Q: The target is an AsnC family transcriptional regulator from Alphaproteobacteria.

Target sequence: MTATLDTIDVRILEALQEDAGRSVADIAEIVGLTPSPCWRRIRRLETEGIIKRRSVQLDRRAIGLMFTAYLEVKIQPARKANYEKFESAIQSFKEVTEAATMTGPYDYLLKVVTPDIDSYNDFMYEKMIPLDVVGDFRTSVQIRNVKEGRGLPLNHIED

Starting minibinder: HKDREKRLRRFFDEALKVIRKALKEVEKGDGKGDDDKDEIIFRRFLQFLRNEFRFFRRSISDSEEYLEIFEEMLRSMLRYLAKALRRRRRR

Predicted starting complex, target first:
């Protein structure tokens, strides 16, 4: 729980997560402020690093990225240097849009986005398979996107 | 969907036979040995395909969406396997 966020701050953040392009005047109206105090709160949230940066979300279909897979990766042998080598290598792979370490039988879960299945196999052959620190891969293909995220939940802050 | 599902399982089984045969040929050492970087990558790619085909085969569902995706995966992997085998023969 952060002691620096109040109810009005949370409502501002919710409004921005719904539509980052909202004007200060629109946000002020939503949260019940005049524009000047609203602007000052937004600026403070940016200065404190709570709002890290603003970005756009792209429609993957519109830009031709029609294939998404979740790739589980097992490192072998299980040595610190091999984990570091893997993590360093994937930083440069544009196809890997997210990566996390995981509990369970595999060490990493990667989100891989490519134009099509053939491009995914090219990515595996050209970039992932040559990584000799990897002992096993498992691909799960995304069939359908079921929920679009609206940002991070904020309801825990008001308690 | 059961008939389509059974045919798809059979196609994966046939693809696995092709992959296993190719792995035996690579492991017989087409004269290159383990130090050839391209041969090592090709062998690891065949192992990747074998493992993925086994996983997908067990994961086949009678849902129409799943069957369509699995057929696309099969066709793509077979095309890429054929391309990789042709590239290896040139060497």

A: All structures and binding effects described here are computed predictions, not laboratory measurements.

Q: The first round is A84E, at a binder helix 3 alanine with no stable target contact. In the model, does it tighten or loosen the complex?

A: Neither; predicted binding is about the same. E84 hydrogen-bonds to target Y125, but binder F56 loses target T139, and binder E65 loses its salt bridge to target R144. Gain and losses may cancel. The starting design remains the template, the best so far.

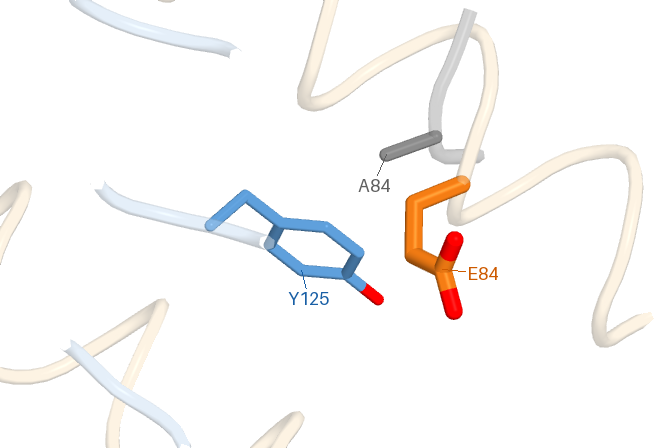
A84E beside target Y125, with the old side chain gray, the new one orange and target residues blue. Dashes in these pictures mark polar contacts in a single prediction; the description keeps to bonds found in a majority of the models.

Q: Binder R87, also in helix 3, only grazes target Y125. Is R87M predicted to be the better binder?

A: No, it is predicted comparable and is not kept. M87 makes no lasting contact, so this position probably contributes little.

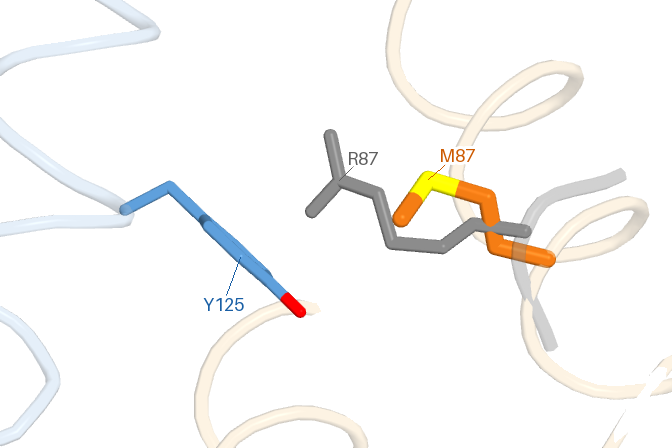
R87M with target Y125.

Q: In binder helix 2, I41 rests against target Y125 and P130, and F56 against target T139. Is I41M+F56Y neutral for binding?

A: No, it is predicted to be detrimental and is dropped. M41 trades target Y125 for I129 while keeping P130, and Y56 shifts to target V141. Binder F48 also loses target F137, and binder E52 loses target R138. The helix may sit less well, through either edit.

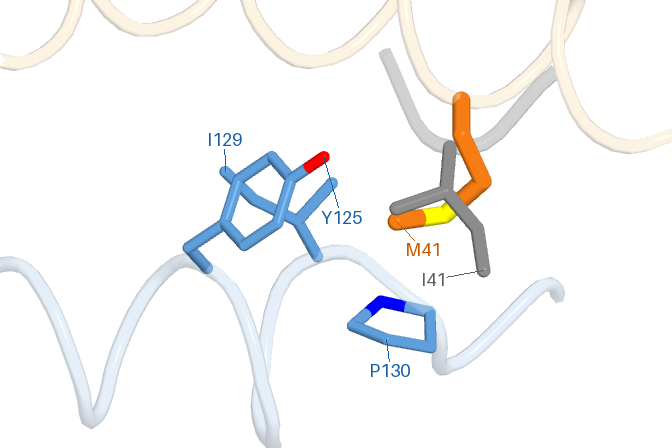
I41M with target Y125, I129 and P130.

Q: Binder E52, in helix 2, lies against target R138 and T139, hydrogen-bonding to the backbone and side chain of T139. Does E52Q tighten or loosen the modelled complex?

A: It tightens it and becomes the template. Q52 keeps its bonds and packing with target T139, though it leaves R138 and binder F56 loses T139. The contacts alone don't explain the gain. Possibly a neutral amide, which can both donate and accept hydrogen bonds, is easier to bury against this strand than a carboxylate.

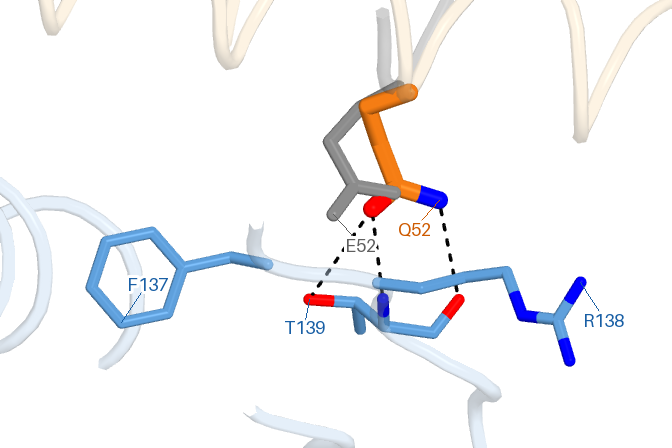
E52Q with target F137, R138 and T139.

Q: In binder helix 3, I69 touches target V141 and I143, and S76 hydrogen-bonds to target D118 and N121. Is I69M+S76Y predicted to bind better?

A: No, far worse, so the template stands. M69 holds only target I143, and Y76 leans on target I117 without serine's bonds. Binder R44 gains packing with target I129, but binder N51, F55 and M73 lose target D136, R138 and F67, respectively. A large ring in a small polar residue's place may pry the surfaces apart, though I69M could also contribute.

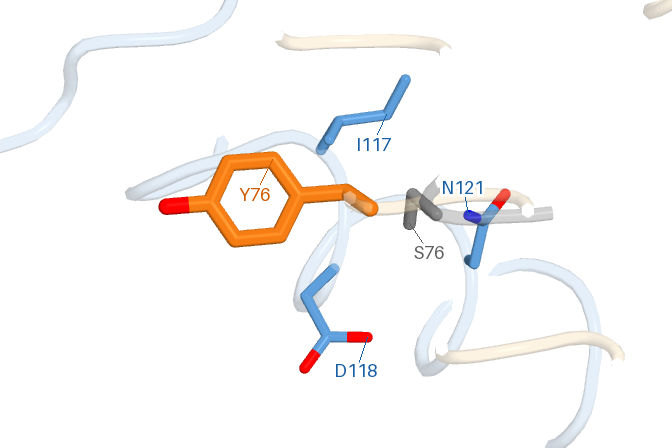
S76Y with target I117, D118 and N121.

Q: Binder F55, in helix 2, lies along target R138, while binder E65, in helix 3, touches target I143 and forms a salt bridge with R144. Is F55Q+E65Y a neutral change?

A: No, the prediction is weaker binding, and it is discarded. Q55 stays against target R138 and bonds to the T139 backbone, and binder F45 gains target I129, but Y65 finds no steady partner. Losing the glutamate's contacts is a plausible cost, as is losing the ring at 55.

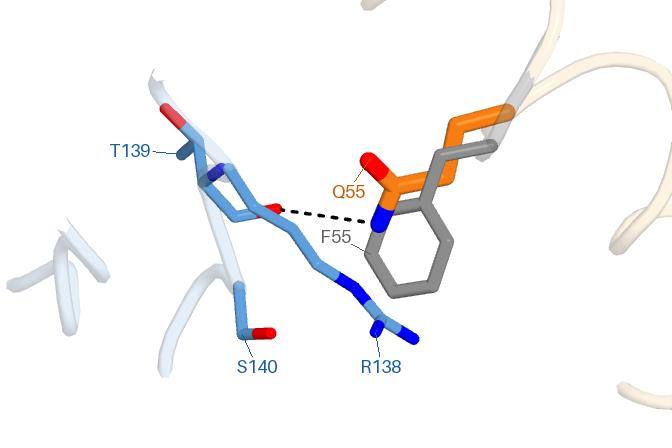
F55Q with target R138, T139 and S140.

Q: I69L+S76Y again replaces the binder isoleucine at target V141 and I143 and the serine bonded to target D118 and N121. Is the modelled complex tighter or looser?

A: Much looser, and the template is unchanged. L69 reaches only target I143, while Y76 meets target I117 and D118 without hydrogen bonds. Binder R44 again gains target I129, and binder M73 again loses target F67. The shared tyrosine is the natural suspect, but both variants also lose position 69's contact with target V141, so the cause is not isolated.

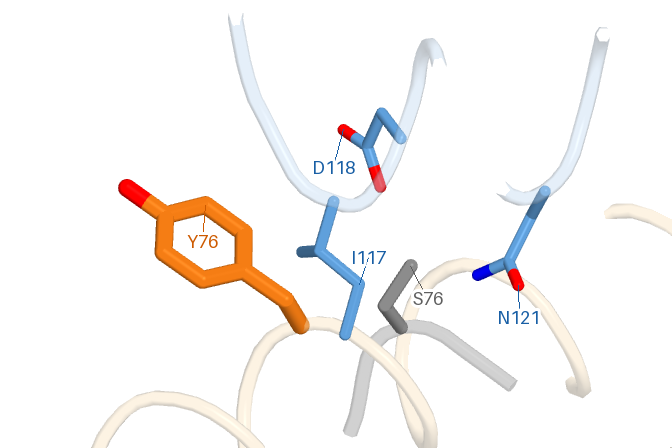
S76Y with target I117, D118 and N121.

Q: In the template, binder N51 of helix 2 hydrogen-bonds to target D136. Is N51S predicted to be the better binder?

A: No, it is predicted comparable, so asparagine stays. S51 makes the same bond, which suggests that either small donor will serve.

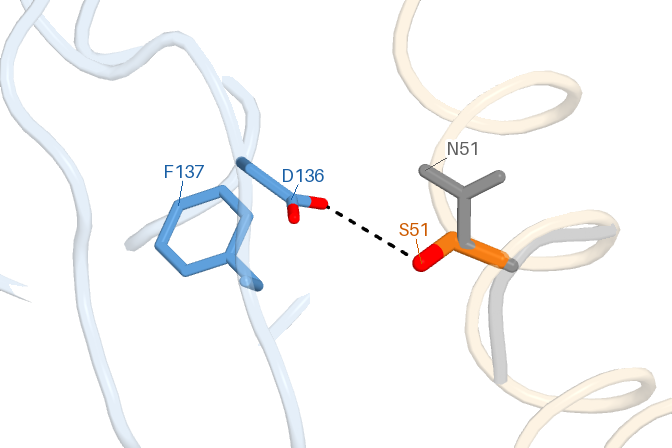
N51S with target D136 and F137.

Q: In binder helix 2, R44 hydrogen-bonds to the backbone of target loop residues I129, L131 and V134, and F45 touches target Y125. Is R44Y+F45T neutral?

A: No, it is predicted to be highly detrimental and is dropped. The model cannot place this variant reliably, so its contacts are unknown. Tyrosine cannot reproduce arginine's fan of donors for backbone carbonyls, and threonine offers less hydrophobic surface than phenylalanine. Either loss could undermine the interface.

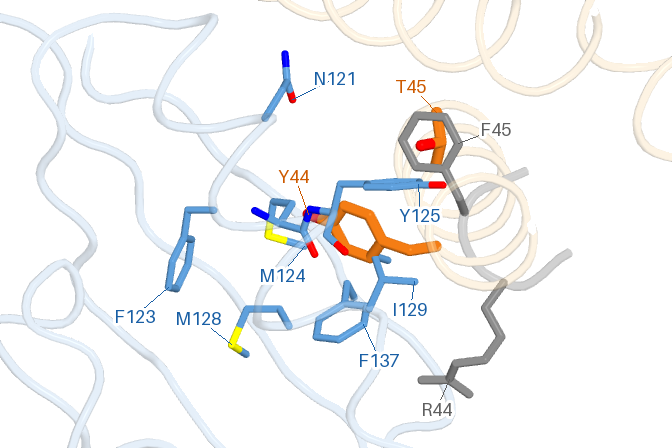
R44Y+F45T laid onto the earlier design's pose, with target N121, F123, M124, Y125, M128, I129 and F137.

Q: Binder Q52 sits against target T139, bonding to its backbone and side chain. Does Q52H tighten or loosen the complex in the model?

A: It loosens it greatly, so glutamine stays. Yet H52 keeps those bonds and adds packing with target F137 and R138. Binder F45 gains target I129 and binder R87 bonds to target Y125, while binder F55 loses R138. These contacts don't account for so large a drop; perhaps a rigid ring fits less well than a slender, flexible chain.

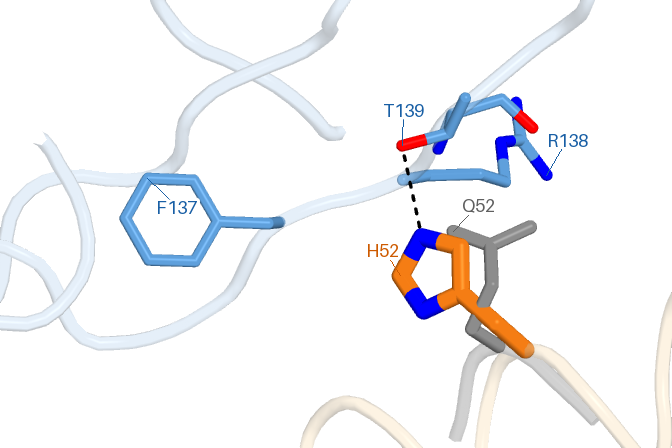
Q52H with target F137, R138 and T139.

Q: Binder F48, in helix 2, nestles among target M124, I129 and F137. Is the F48Y variant predicted to be the better binder?

A: Yes, and it becomes the template. Y48 keeps those hydrophobic contacts and adds a hydrogen bond to target T139. Binder Q52 gives up its bond to that side chain but retains the backbone one, and binder F45 gains target I129. The ring apparently still fills the pocket while the hydroxyl finds a partner at its rim.

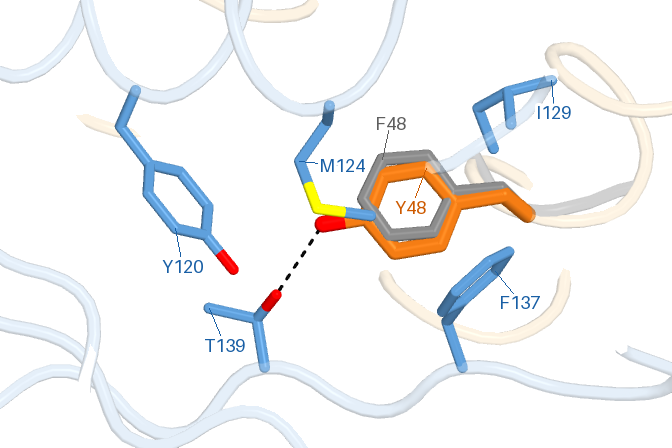
F48Y with target Y120, M124, I129, F137 and T139.

Q: F55Y adds a hydroxyl to the binder ring lying along target R138. Is that neutral for binding?

A: Yes, it is predicted neutral and is not adopted. Y55 keeps target R138 and hydrogen-bonds to S140. An exposed bond may gain little over bonding with water.

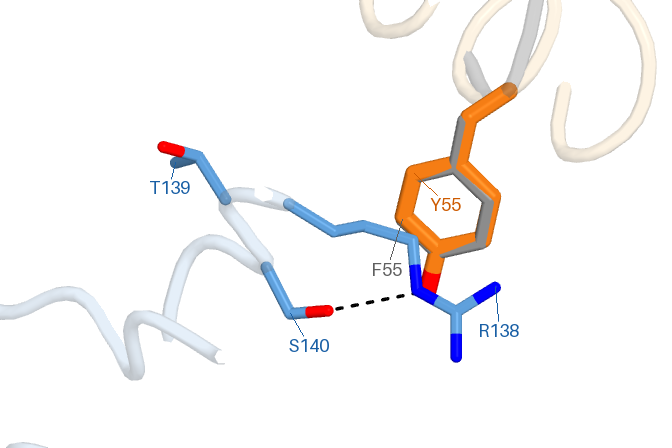
F55Y with target R138, T139 and S140.

Q: Binder F45 now touches target Y125 and I129, and binder M73, in helix 3, touches target F67, I117 and V141. Does F45M+M73E tighten or loosen the predicted complex?

A: It loosens it, and the template holds. M45 retains only target Y125, E73 retains only target I117, and binder I41 loses Y125. A charge in a hydrophobic patch is probably costly, although packing also thins around position 45.

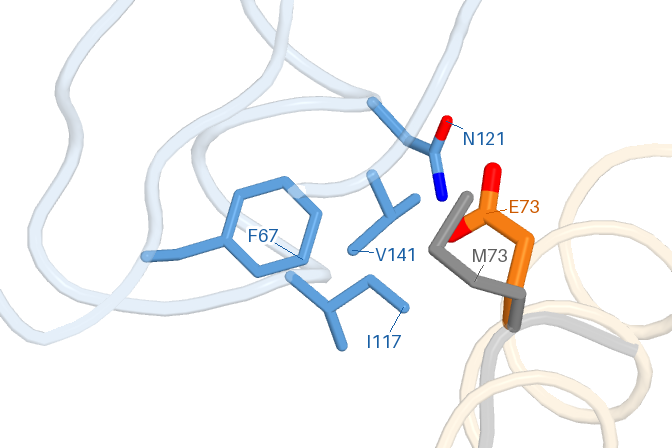
M73E with target F67, I117, N121 and V141.

Q: Binder Q52 rests on target T139 and bonds to its backbone, while binder M77, in helix 3, just brushes target N121. Is Q52W+M77Q predicted to bind better?

A: No, far worse, and it is dropped. W52 loses the bond and hardly reaches target T139. Q77 bonds to target N121 and binder R44 gains target I129, but binder I69 loses target V141. Together with the histidine result, this suggests rings suit position 52 poorly, though M77Q may share the blame.

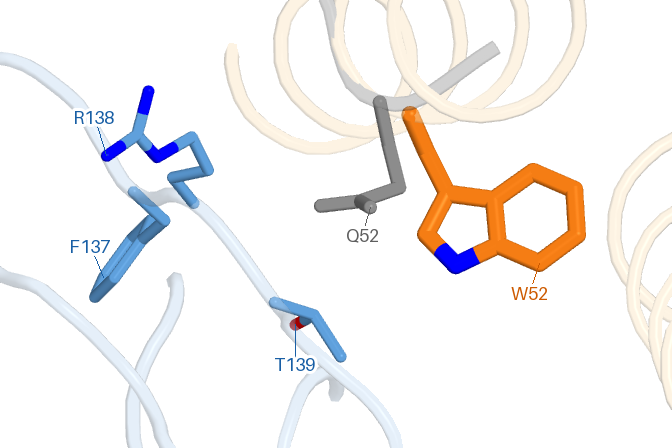
Q52W with target F137, R138 and T139.

Q: In binder helix 3, I69 contacts target V141 and I143, and E72 contacts target I117. Is I69V+E72R a neutral change?

A: Yes, neutral in the prediction, so the template stays. Both new residues keep their partners, although binder I41 loses target Y125 and binder F45 loses target I129. Valine branches like isoleucine, which may preserve the fit, and position 72 may rely more on its carbon chain than its charge.

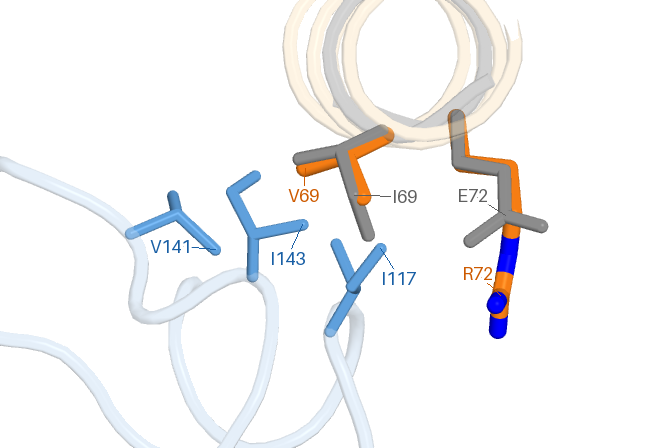
I69V+E72R with target I117, V141 and I143.

Q: Binder I41 lies against target Y125 and P130, and binder Y80, in helix 3, against target D122 and Y125. Does I41V+Y80F tighten or loosen the modelled complex?

A: Neither, and it is not carried forward. V41 keeps its partners, F80 touches target D118, N121 and D122, and binder F45 loses target I129. The extra methyl at 41 and the hydroxyl at 80 both seem dispensable.

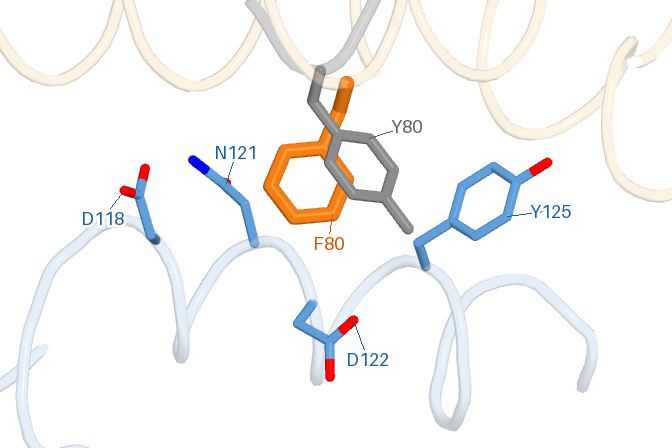
Y80F with target D118, N121, D122 and Y125.

Q: Binder S61 is a loop residue with no stable target contact, and binder Y80 still sits by target D122 and Y125. Is S61T+Y80K predicted to be the better binder?

A: Yes, and it becomes the template. K80 forms salt bridges with target D122 and E126 while still touching Y125. Binder M73 gains target Y120, and binder A84 gains Y125. T61 also makes no steady contact, so lysine's match to this acidic patch is the likelier cause, though the edits are not separated.

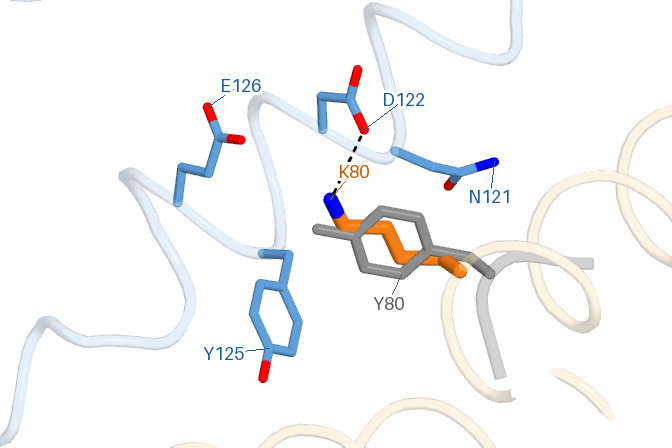
Y80K with target N121, D122, Y125 and E126.

Q: Which design is best overall?

A: The one carrying F48Y+E52Q+S61T+Y80K. It is predicted to bind far better than the start, with a confidently modelled interface.

Final sequence: HKDREKRLRRFFDEALKVIRKALKEVEKGDGKGDDDKDEIIFRRFLQYLRNQFRFFRRSITDSEEYLEIFEEMLRSMLRKLAKALRRRRRR

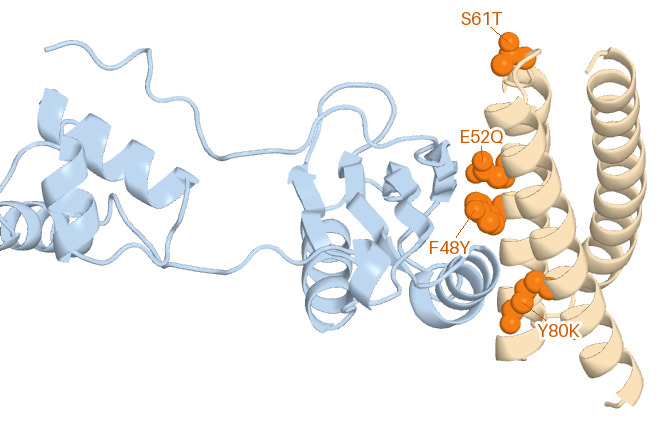
The whole final complex, with the target pale blue, the binder pale orange and side chains that differ from the start as orange spheres.

Q: What does this target want from a binder?

A: On binder helix 2, the predictions favor tyrosine at 48, among target M124, I129 and F137 and bonded to T139, and glutamine at 52, bonded to the T139 backbone. They support keeping arginine at 44 for the target's loop backbone, hydrophobic residues at 41 and 45 near target Y125, a small donor at 51 for target D136, and an aromatic ring at 55 along target R138.

On helix 3, they favor isoleucine or valine at 69 and methionine at 73 for the hydrophobic patch around target V141. Small, polar serine at 76 suits target D118 and N121, and the charges are complementary: binder E65 with target R144, binder R79 with target D118, and binder K80 with target D122 and E126.

They argue against rings at 52 and, on evidence from paired edits only, against bulk at 76, charge at 73 and replacing R44 and F45 together. An added hydrogen bond does not by itself promise better predicted binding, as binder positions 55 and 84 show.